# Fitting a helical minibinder to a nucleotide pyrophosphohydrolase

A phenylalanine surrounded by leucines marks this site on the target, a nucleotide pyrophosphohydrolase (the sequence may be one domain of it). The site is almost entirely helical, and a 63-residue minibinder lies against it using its first and third helices. All structures and binding effects here are computed, and none are measured.

Target sequence: MREKQKEVDAWISEHGGYWPPLSMLARLMEEVGELSREINLVYGMKKRKPEEKIKQIEDEMGDVLFNLICFANYLEIDLDKVFSDTMEKVQGKRS

Starting binder: SPERLFVEALYDIIQRLIVQLGRKLFPGAARGDPRDRRAFRRFVRARSRELRRYEEEMMAALD

A model of the two together, with the target as the first chain:
């Protein structure tokens, strides 16, 4: 994740810099809502054609990931550490 | 399922980032400033409620 954070930081620096923090959070929440909508179309009662469904989920996951990385970069948070902590929490529930 | 694990991890990470933003926006909360503590809790609660709604929708769709 650290290398991906550096890649995004370089791109953002070339494209006008980071948005205000509340705007970045609002964008992240919007993209999470779009992902939820696409998941519901695949697995919920709202049916769509299968090939179209898979591509749309992948596209929204990418948008969520990009905005998450931007937000973490702004906050100066190491996503490798955050992910490790999250995985310990989730895996600990299994044991 | 891998899909449920993904959703759990994603929302845990986003929740952590919301808390960290709240700490940055209301730095007096850690020092016990009652105005900042109130604002911090309100901010985190509002954003976490919105996030929880999306998590519940995704989890229901995966059932």
């Amino acid at each position: 994740m650290r290398e991906k954070q550096k890649e995004v930081d370089a791109w953002i620096s070339e494209h006008g810099g980071y948005w205000p923090p509340l705007s970045m959070l609002a964008r992240l929440m919007e993209e999470v809502g779009e992902l939820s909508r696409e998941i519901n179309l695949v697995y919920g009662m709202k049916k769509r054609k299968p090939e179209e469904k898979i591509k749309q989920i992948e596209d929204e996951m990418g948008d969520v990931l990009f905005n998450l990385i931007c937000f973490a970069n702004y906050l100066e948070i190491d996503l490798d550490k955050v992910f490790s902590d999250t995985m310990e929490k989730v895996q600990g529930k299994r044991s | 399922s891998p899909e449920r694990l993904f959703v759990e991890a994603l929302y845990d990470i986003i929740q952590r980032l919301i808390v960290q933003l709240g700490r940055k926006l209301f730095p007096g909360a850690a020092r016990g400033d009652p105005r900042d503590r109130r604002a911090f809790r309100r901010f985190v609660r509002a954003r976490s409620r919105e996030l929880r709604r999306y998590e519940e929708e995704m989890m229901a769709a995966l059932d």

That phenylalanine is target F71, which meets binder L17 and L21 on helix 1. Earlier turns of that helix reach target M61, V64 and the stretch from V82 to V90. Binder helix 3 runs from target L22 past M29 and S36 to Y43. Each round makes a pair of edits to the current lead, the best binder so far.

## Early helix 1 and the length of helix 3

Round 1 tries A9K and L62Y. Binder A9, on helix 1, only grazes target T86, while binder L62, at the end of helix 3, rests against target Y43. The pair decreases predicted affinity. The variant cannot be placed reliably, so there are no new contacts to read. A long, charged lysine may fit poorly where alanine sat, but the tyrosine could also be responsible.

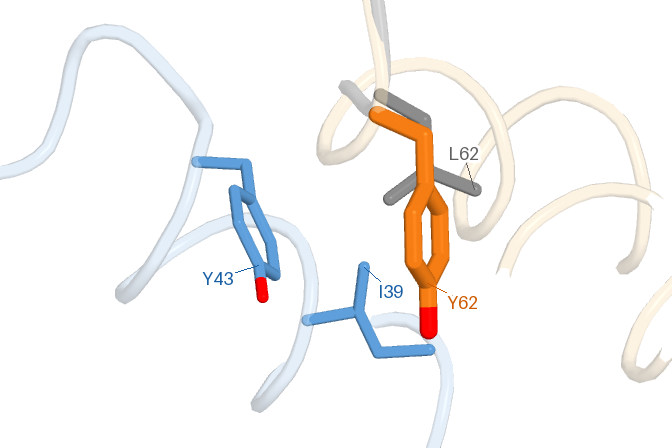
L62Y laid onto the earlier pose near target I39 and Y43, with the old side chain gray, the new one orange and target residues blue. In every panel, a dashed line is a polar contact in that particular model; the text follows the consensus of the predictions, so the two can differ.

Round 2 makes L10Q and D12S on helix 1. Binder L10 touches target V64, and binder D12 forms a hydrogen bond with target T86 and a salt bridge with K89. The prediction places this variant below the current lead. Its pose is uncertain. Plausibly, glutamine is too polar for a valine partner, or serine misses the charge that pairs with lysine.

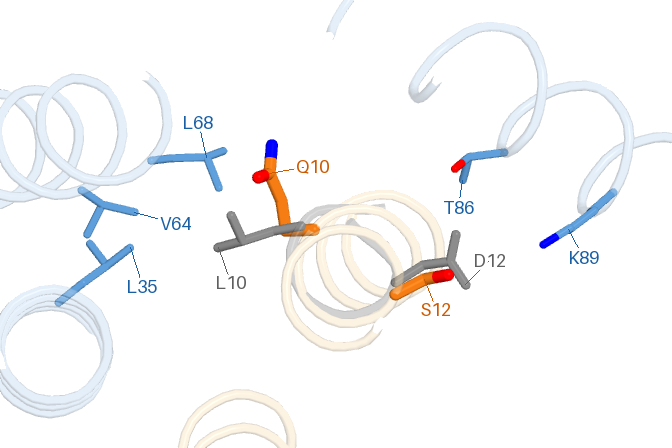
L10Q and D12S beside target L35, V64, L68, T86 and K89.

Round 3 combines F6R on helix 1 with M58Q on helix 3. Binder F6 leans on target M61, and binder M58 lies across target L35, S36 and I39. The computed verdict is a loss. No dependable structure emerges, but both edits put polar groups against largely nonpolar surface, where shedding their water would probably go unrewarded.

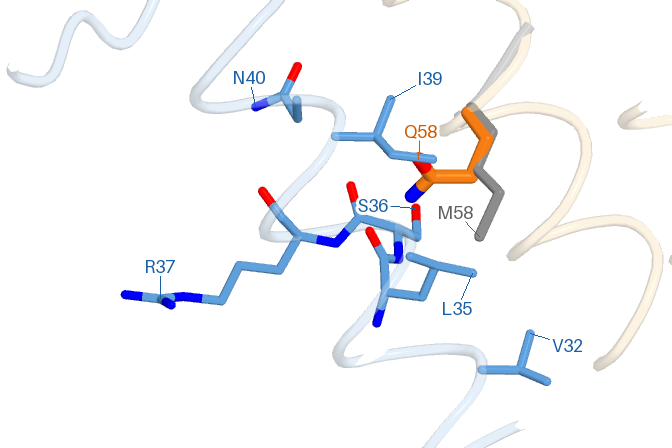
M58Q overlaid on the earlier pose, among target residues including L35, S36 and I39.

Round 4 tests R47A and Y54F on helix 3. Binder R47 lies against target L25, and binder Y54 covers target M29, V32 and G33. With these in place, the target is predicted to be engaged about as well as by the current lead, which stays unchanged. A47 only brushes target L25 and M29, and F54 keeps V32 and G33. Binder positions 50 and 54 lose target M29, and binder A61 loses target I39. Neither the arginine nor the tyrosine hydroxyl seems essential, unless their effects cancel.

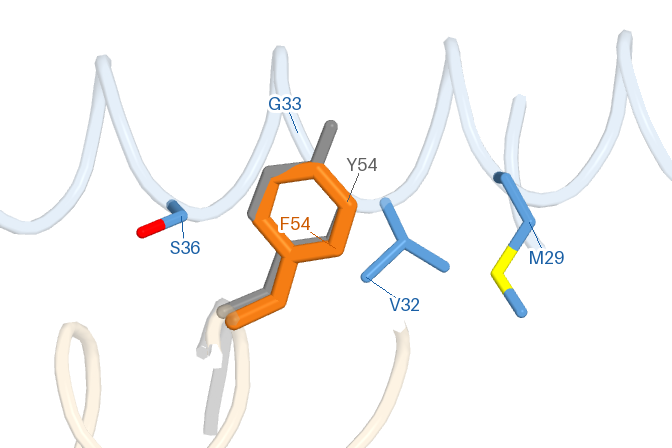
Y54F with target M29, V32, G33 and S36.

Round 5 pairs A9V with R47A, replacing the binder alanine that grazes target T86 and the arginine on target L25. The model estimates that this boosts binding, and both edits enter the current lead. V9 now sits against target F83 and T86. A47 again makes only glancing contact, and binder A61 again loses target I39. Valine filling a small hydrophobic space is the likelier explanation, though it is not tested alone.

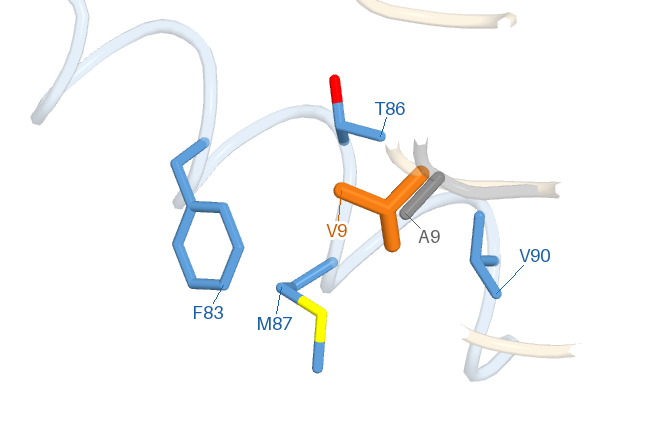
A9V next to target F83, T86, M87 and V90.

## Around target L22, N40 and I77

Round 6 introduces L25F and A61L. The binder's own L25, late in helix 1, touches target L22, and binder A61 on helix 3 touches target N40. The computed result is much weaker binding. Without a trustworthy pose, contacts cannot explain it. Both side chains grow, so crowding is a reasonable guess.

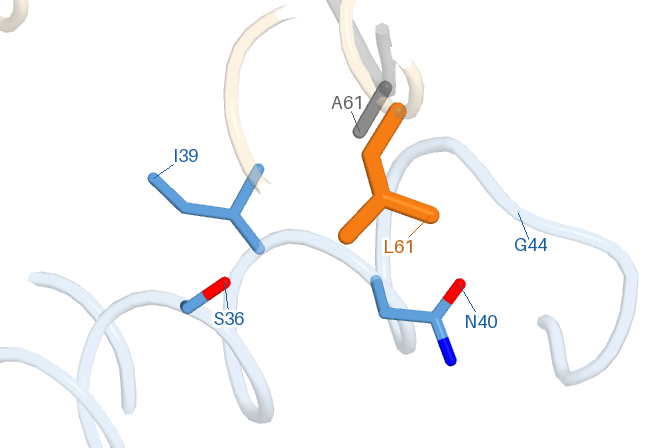
A61L near target S36, I39, N40 and G44.

Round 7 makes L17M and L25W. Binder L17 nestles among target L68, F71, L75 and I77, while binder L25 meets target L22. The change sharply decreases predicted affinity. The pose is again unresolved. Both rounds with an aromatic at binder position 25 fare badly, which suggests limited room, although flexible methionine may also fill the F71 patch less well than leucine.

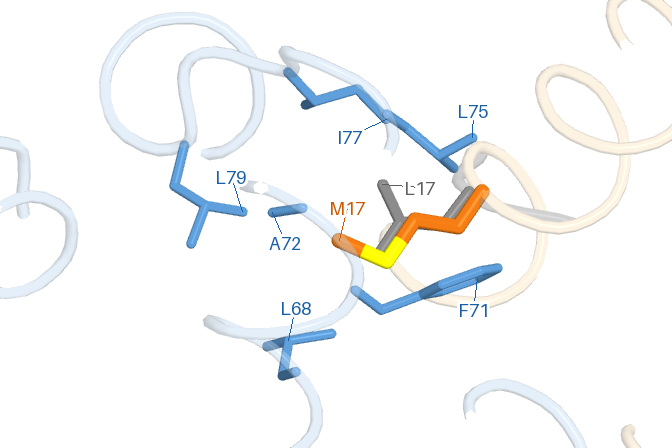
L17M among target L68, F71, A72, L75, I77 and L79.

Round 8 tries F43L and E57S on helix 3. Binder F43 contacts target L22 and L25, and binder E57 hydrogen-bonds to target S36. The prediction puts this far above the current lead, so both edits are kept. L43 retains only target L22, and S57 bonds to target N40 instead of S36. On helix 1, binder I14 gains target L68, while binder L5, Y11 and L21 lose target V90, V32 and P21, respectively. The smaller side chains may let both helices settle more comfortably, but the contacts alone do not explain so large a gain.

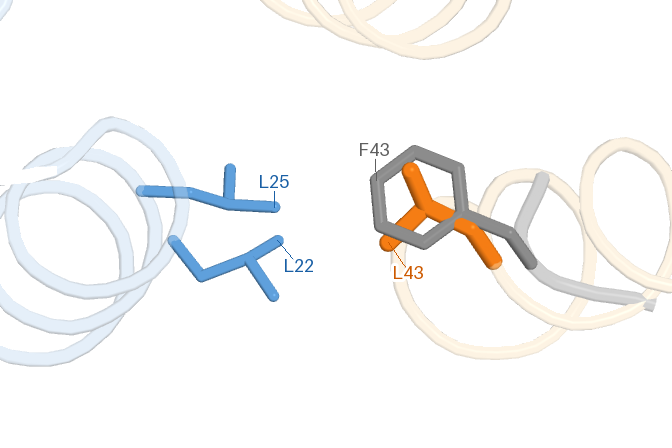
F43L beside target L22 and L25.

Round 9 brings R16Y and D63N. Binder R16, on helix 1, touches target D85 and hydrogen-bonds to T86, with its positive charge near that of target K89. Binder D63, the last residue, has no lasting target contact. The computed verdict is a gain, and both edits carry forward. Y16 lies against target I77 and V82, while N63 stays unengaged. The benefit probably comes from trading charge repulsion for nonpolar contact, though a contribution from N63 cannot be excluded.

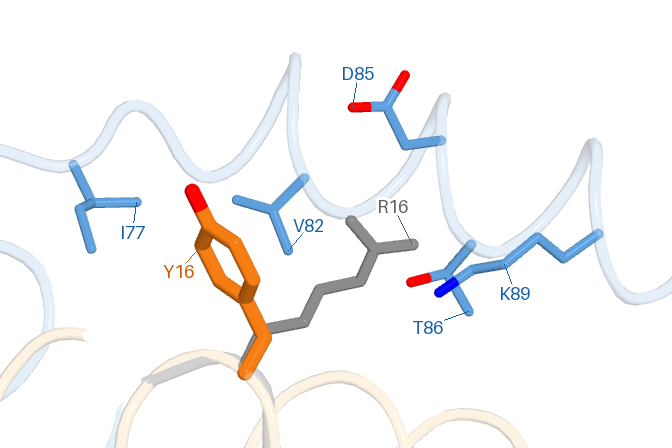
R16Y with target I77, V82, D85, T86 and K89.

## The leucine-rich middle and the flanking tyrosines

Round 10 tests I14L and Q20E on helix 1. Binder I14 touches target L28 and L68, and binder Q20 touches target I77. With these edits, the modelled target is engaged less well than by the current lead. Both new residues keep the same partners, so the contacts offer no clear cause. Leucine's different branching, or a charge beside nonpolar I77, could be the cost.

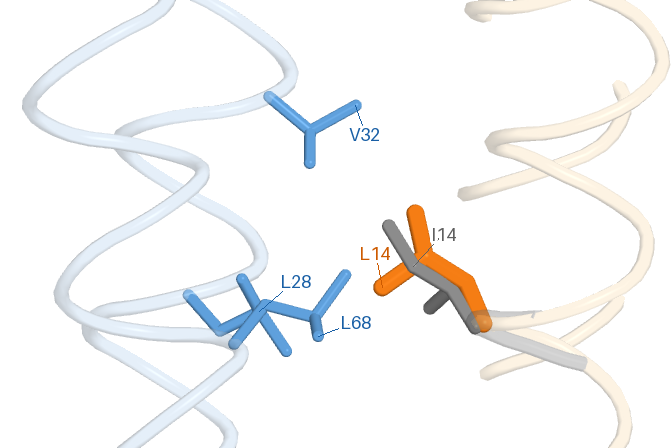
I14L among target L28, V32 and L68.

Round 11 makes E50I and L62W on helix 3. Binder E50 rests on target M29, and binder L62 on target I39 and Y43. The model estimates diminished binding. Those partners are retained, binder I18 reaches target L25, and binder S57 adds hydrogen bonds to target S36 and, through backbone, N40. Binder L43, however, loses target L22. The tryptophan may be shifting the helix; in any case, added contacts need not mean a better fit.

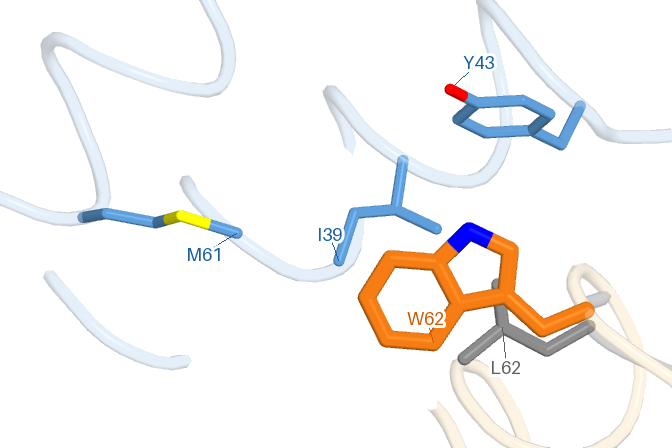
L62W near target I39, Y43 and M61.

Round 12 combines L21W and K24M on helix 1. Binder L21 meets target L25, F71 and L75, and binder K24 lies along target Y74 and L75. Binding is computed to be much weaker. W21 keeps the old partners and extends to target P21 and L22, M24 keeps the lysine's partners, and binder L43 loses target L22. The bulky indole may be wedging into space that helix 3 otherwise uses.

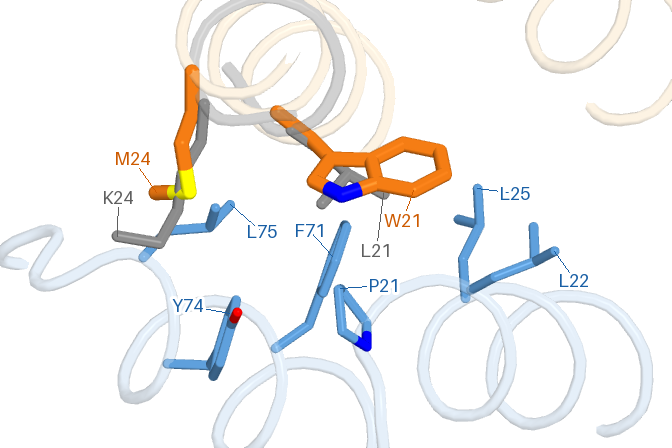
L21W and K24M with target P21, L22, L25, F71, Y74 and L75.

## Helix 1 from target V90 to L28

Round 13 tries E8N and D12Y. Binder E8 touches target V90, and binder D12 holds its hydrogen bond to target T86 and salt bridge to K89. The pair leaves predicted affinity about the same and is not adopted. N8 has no stable contact, Y12 rests on target T86 without either polar link, and binder F6 loses target L35. The salt bridge appears replaceable, perhaps because a ring offers compensating surface that the serine of round 2 cannot.

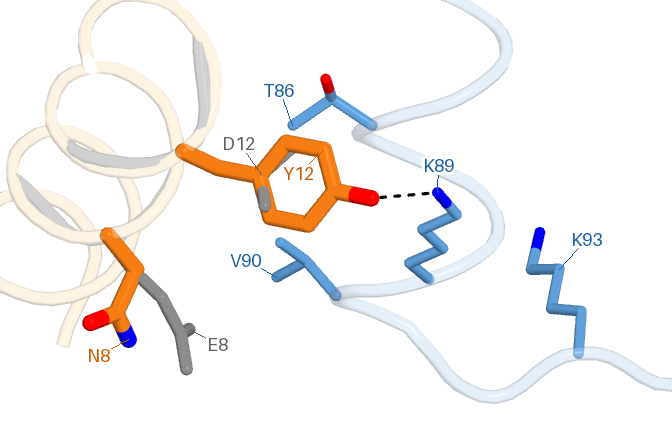
E8N and D12Y beside target T86, K89, V90 and K93.

Round 14 makes V9A and S57A. Binder V9 sits against target F83 and T86, and binder S57 hydrogen-bonds to target N40. The prediction ranks this far below the current lead. A9 merely skims target T86 and V90, and A57 has only a backbone hydrogen bond to N40. Binder Y11 gains target V32, while binder F6 loses target L35. This supports a role for the valine's bulk, the serine's hydroxyl or both, without separating them.

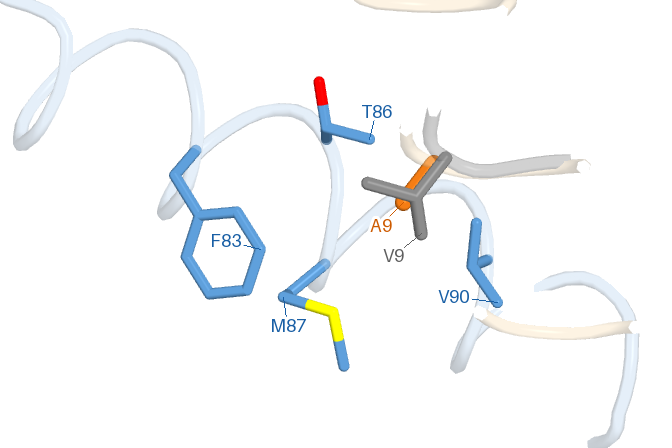
V9A next to target F83, T86, M87 and V90.

Round 15 pairs E8D with I14N. Binder E8 contacts target V90, and binder I14 spans target L28 and L68. In the model, the target is engaged far less well than by the current lead. D8 hardly reaches V90, N14 only brushes target L28, V32 and L68, and binder L43 loses target L22. Since position 8 gives up its contact in round 13 without an overall penalty, the stronger suspect is a polar amide amid hydrophobic residues.

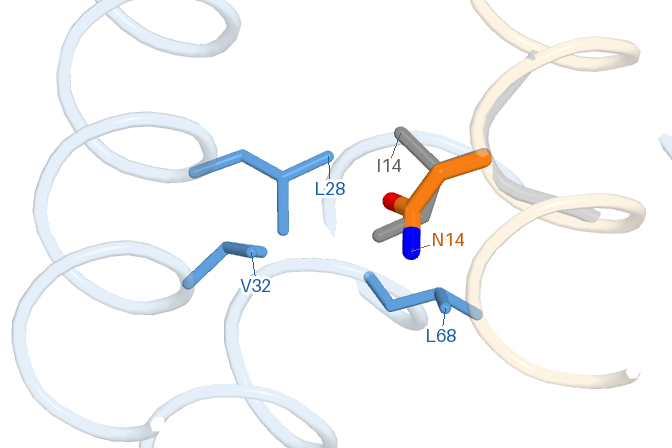
I14N among target L28, V32 and L68.

## Both helices along the target stretch from L22 to G44

Round 16 introduces E50R and M58S. Binder E50 touches target M29, and binder M58 covers target L35, S36 and I39. The model estimates that binding drops. R50 keeps M29, while S58 hydrogen-bonds to S36 and keeps I39 but not L35. Binder L51 also loses target M29, although binder Y11, I13 and Y54 pick up contacts. Read alongside M58Q, this suggests that polar groups substitute poorly for methionine's nonpolar reach.

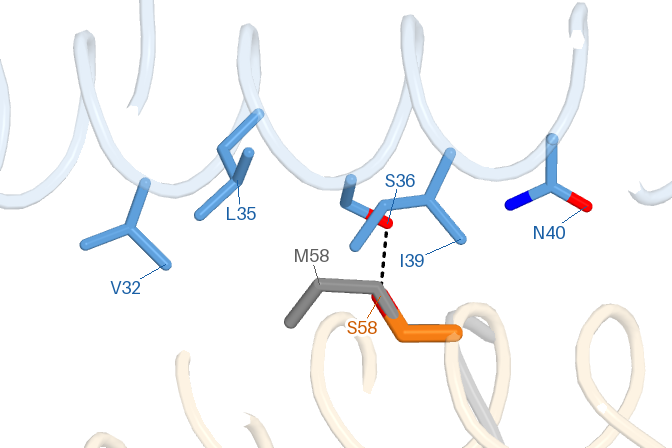
M58S with target V32, L35, S36, I39 and N40.

Round 17 tests L10F and I14V, a turn apart on helix 1. Binder L10 touches target V64, and binder I14 touches target L28 and L68. The calculation gives much weaker binding. F10 adds target V32, but V14 scarcely reaches either leucine. Binder D12 loses target T86 and binder F6 loses target L35, despite new contacts for binder Y11 and I13. Enlarging one side chain while shrinking its neighbor may tilt the helix.

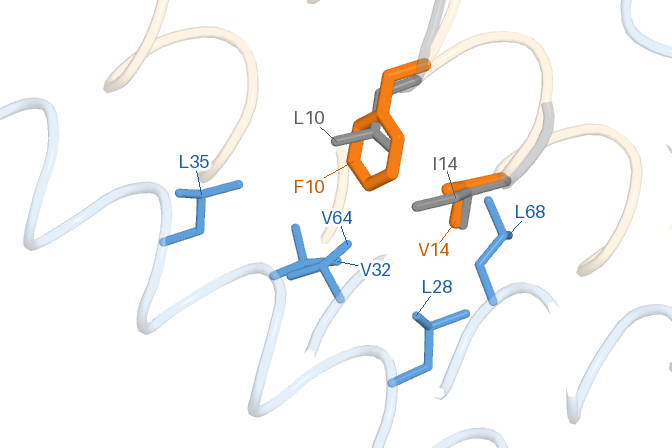
L10F and I14V among target L28, V32, L35, V64 and L68.

Round 18 makes F6I and A61W. Binder F6 lies against target L35 and M61, and binder A61 against target N40. The change greatly decreases predicted affinity. I6 has no lasting contact, whereas W61 hydrogen-bonds to N40 and reaches target G44. Binder V9, Y11 and I13 gain contacts, but binder L10 loses target V64, I14 loses target L28, and D12 loses its hydrogen bond to target T86. The missing ring or the added bulk may unseat helix 1.

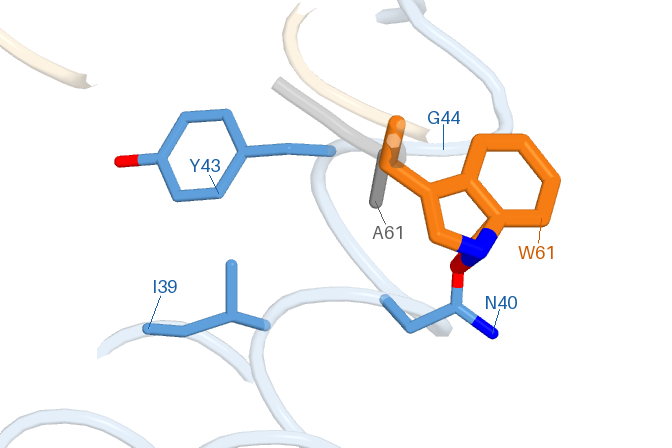
A61W near target I39, N40, Y43 and G44.

Round 19 combines Q20S and L43F. Binder Q20 touches target I77, and binder L43 touches target L22. The prediction places the pair below the current lead. S20 only grazes target L75 and I77, and F43 contacts target L25 in place of L22. Binder L25 loses target P21 and L22, while binder L21 gains P21. A preference for leucine at 43 would agree with round 8, though shortening Q20 may matter too.

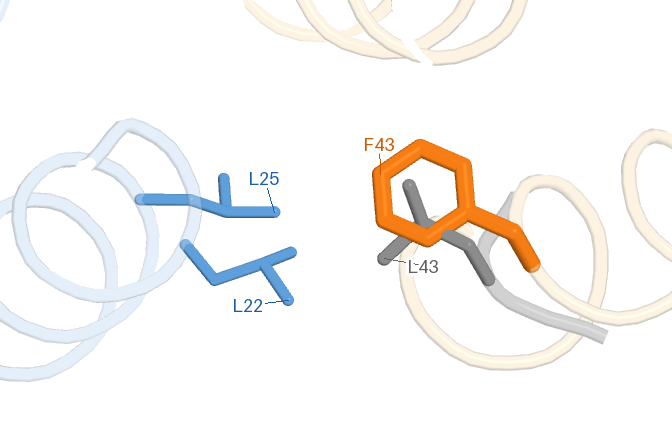
L43F beside target L22 and L25.

## The interface as a whole

The best design is the one from round 9, carrying A9V, R16Y, F43L, R47A, E57S and D63N. It is predicted to bind far better than the starting binder, and its modelled interface is confident.

Final binder: SPERLFVEVLYDIIQYLIVQLGRKLFPGAARGDPRDRRAFRRLVRAASRELRRYEESMMAALN

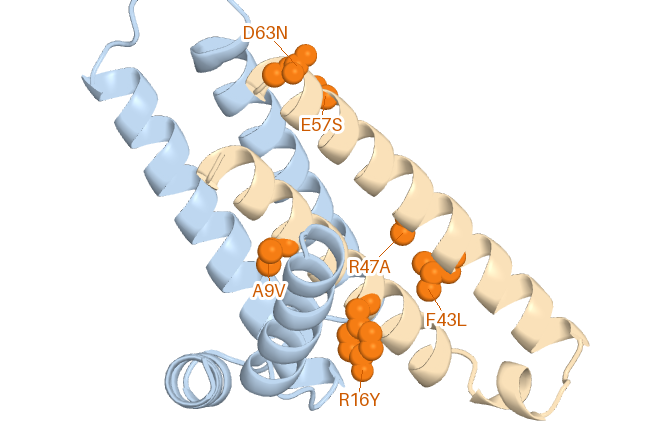
The whole final complex, with the target pale blue, the binder pale orange and side chains that differ from the start as orange spheres.

Because every edit comes with a partner, preferences at single positions remain inferences. On binder helix 1, the predictions favor a closely fitted hydrophobic stripe. That means an aromatic F6 against target L35 and M61, a compact V9 against target F83 and T86, and mid-sized aliphatic residues at 10, 13, 14, 17, 21 and 25, with L17 and L21 meeting target F71. Beside target I77 they favor uncharged Y16 and Q20.

On binder helix 3, they favor leucine at 43 against target L22, a small hydrogen-bonding serine at 57 for target N40, methionine at 58 across target L35 and I39, a small residue at 61 and leucine at 62. A ring at 54 covers target V32 and G33, apparently with or without its hydroxyl. Binder positions 8, 12 and 47 also seem to allow some change.

The predictions argue against polar or charged replacements at binder positions 6, 9, 10, 14 and 58, and against extra bulk at 10, 21, 25, 61 and 62, even where the larger side chain touches more of the target.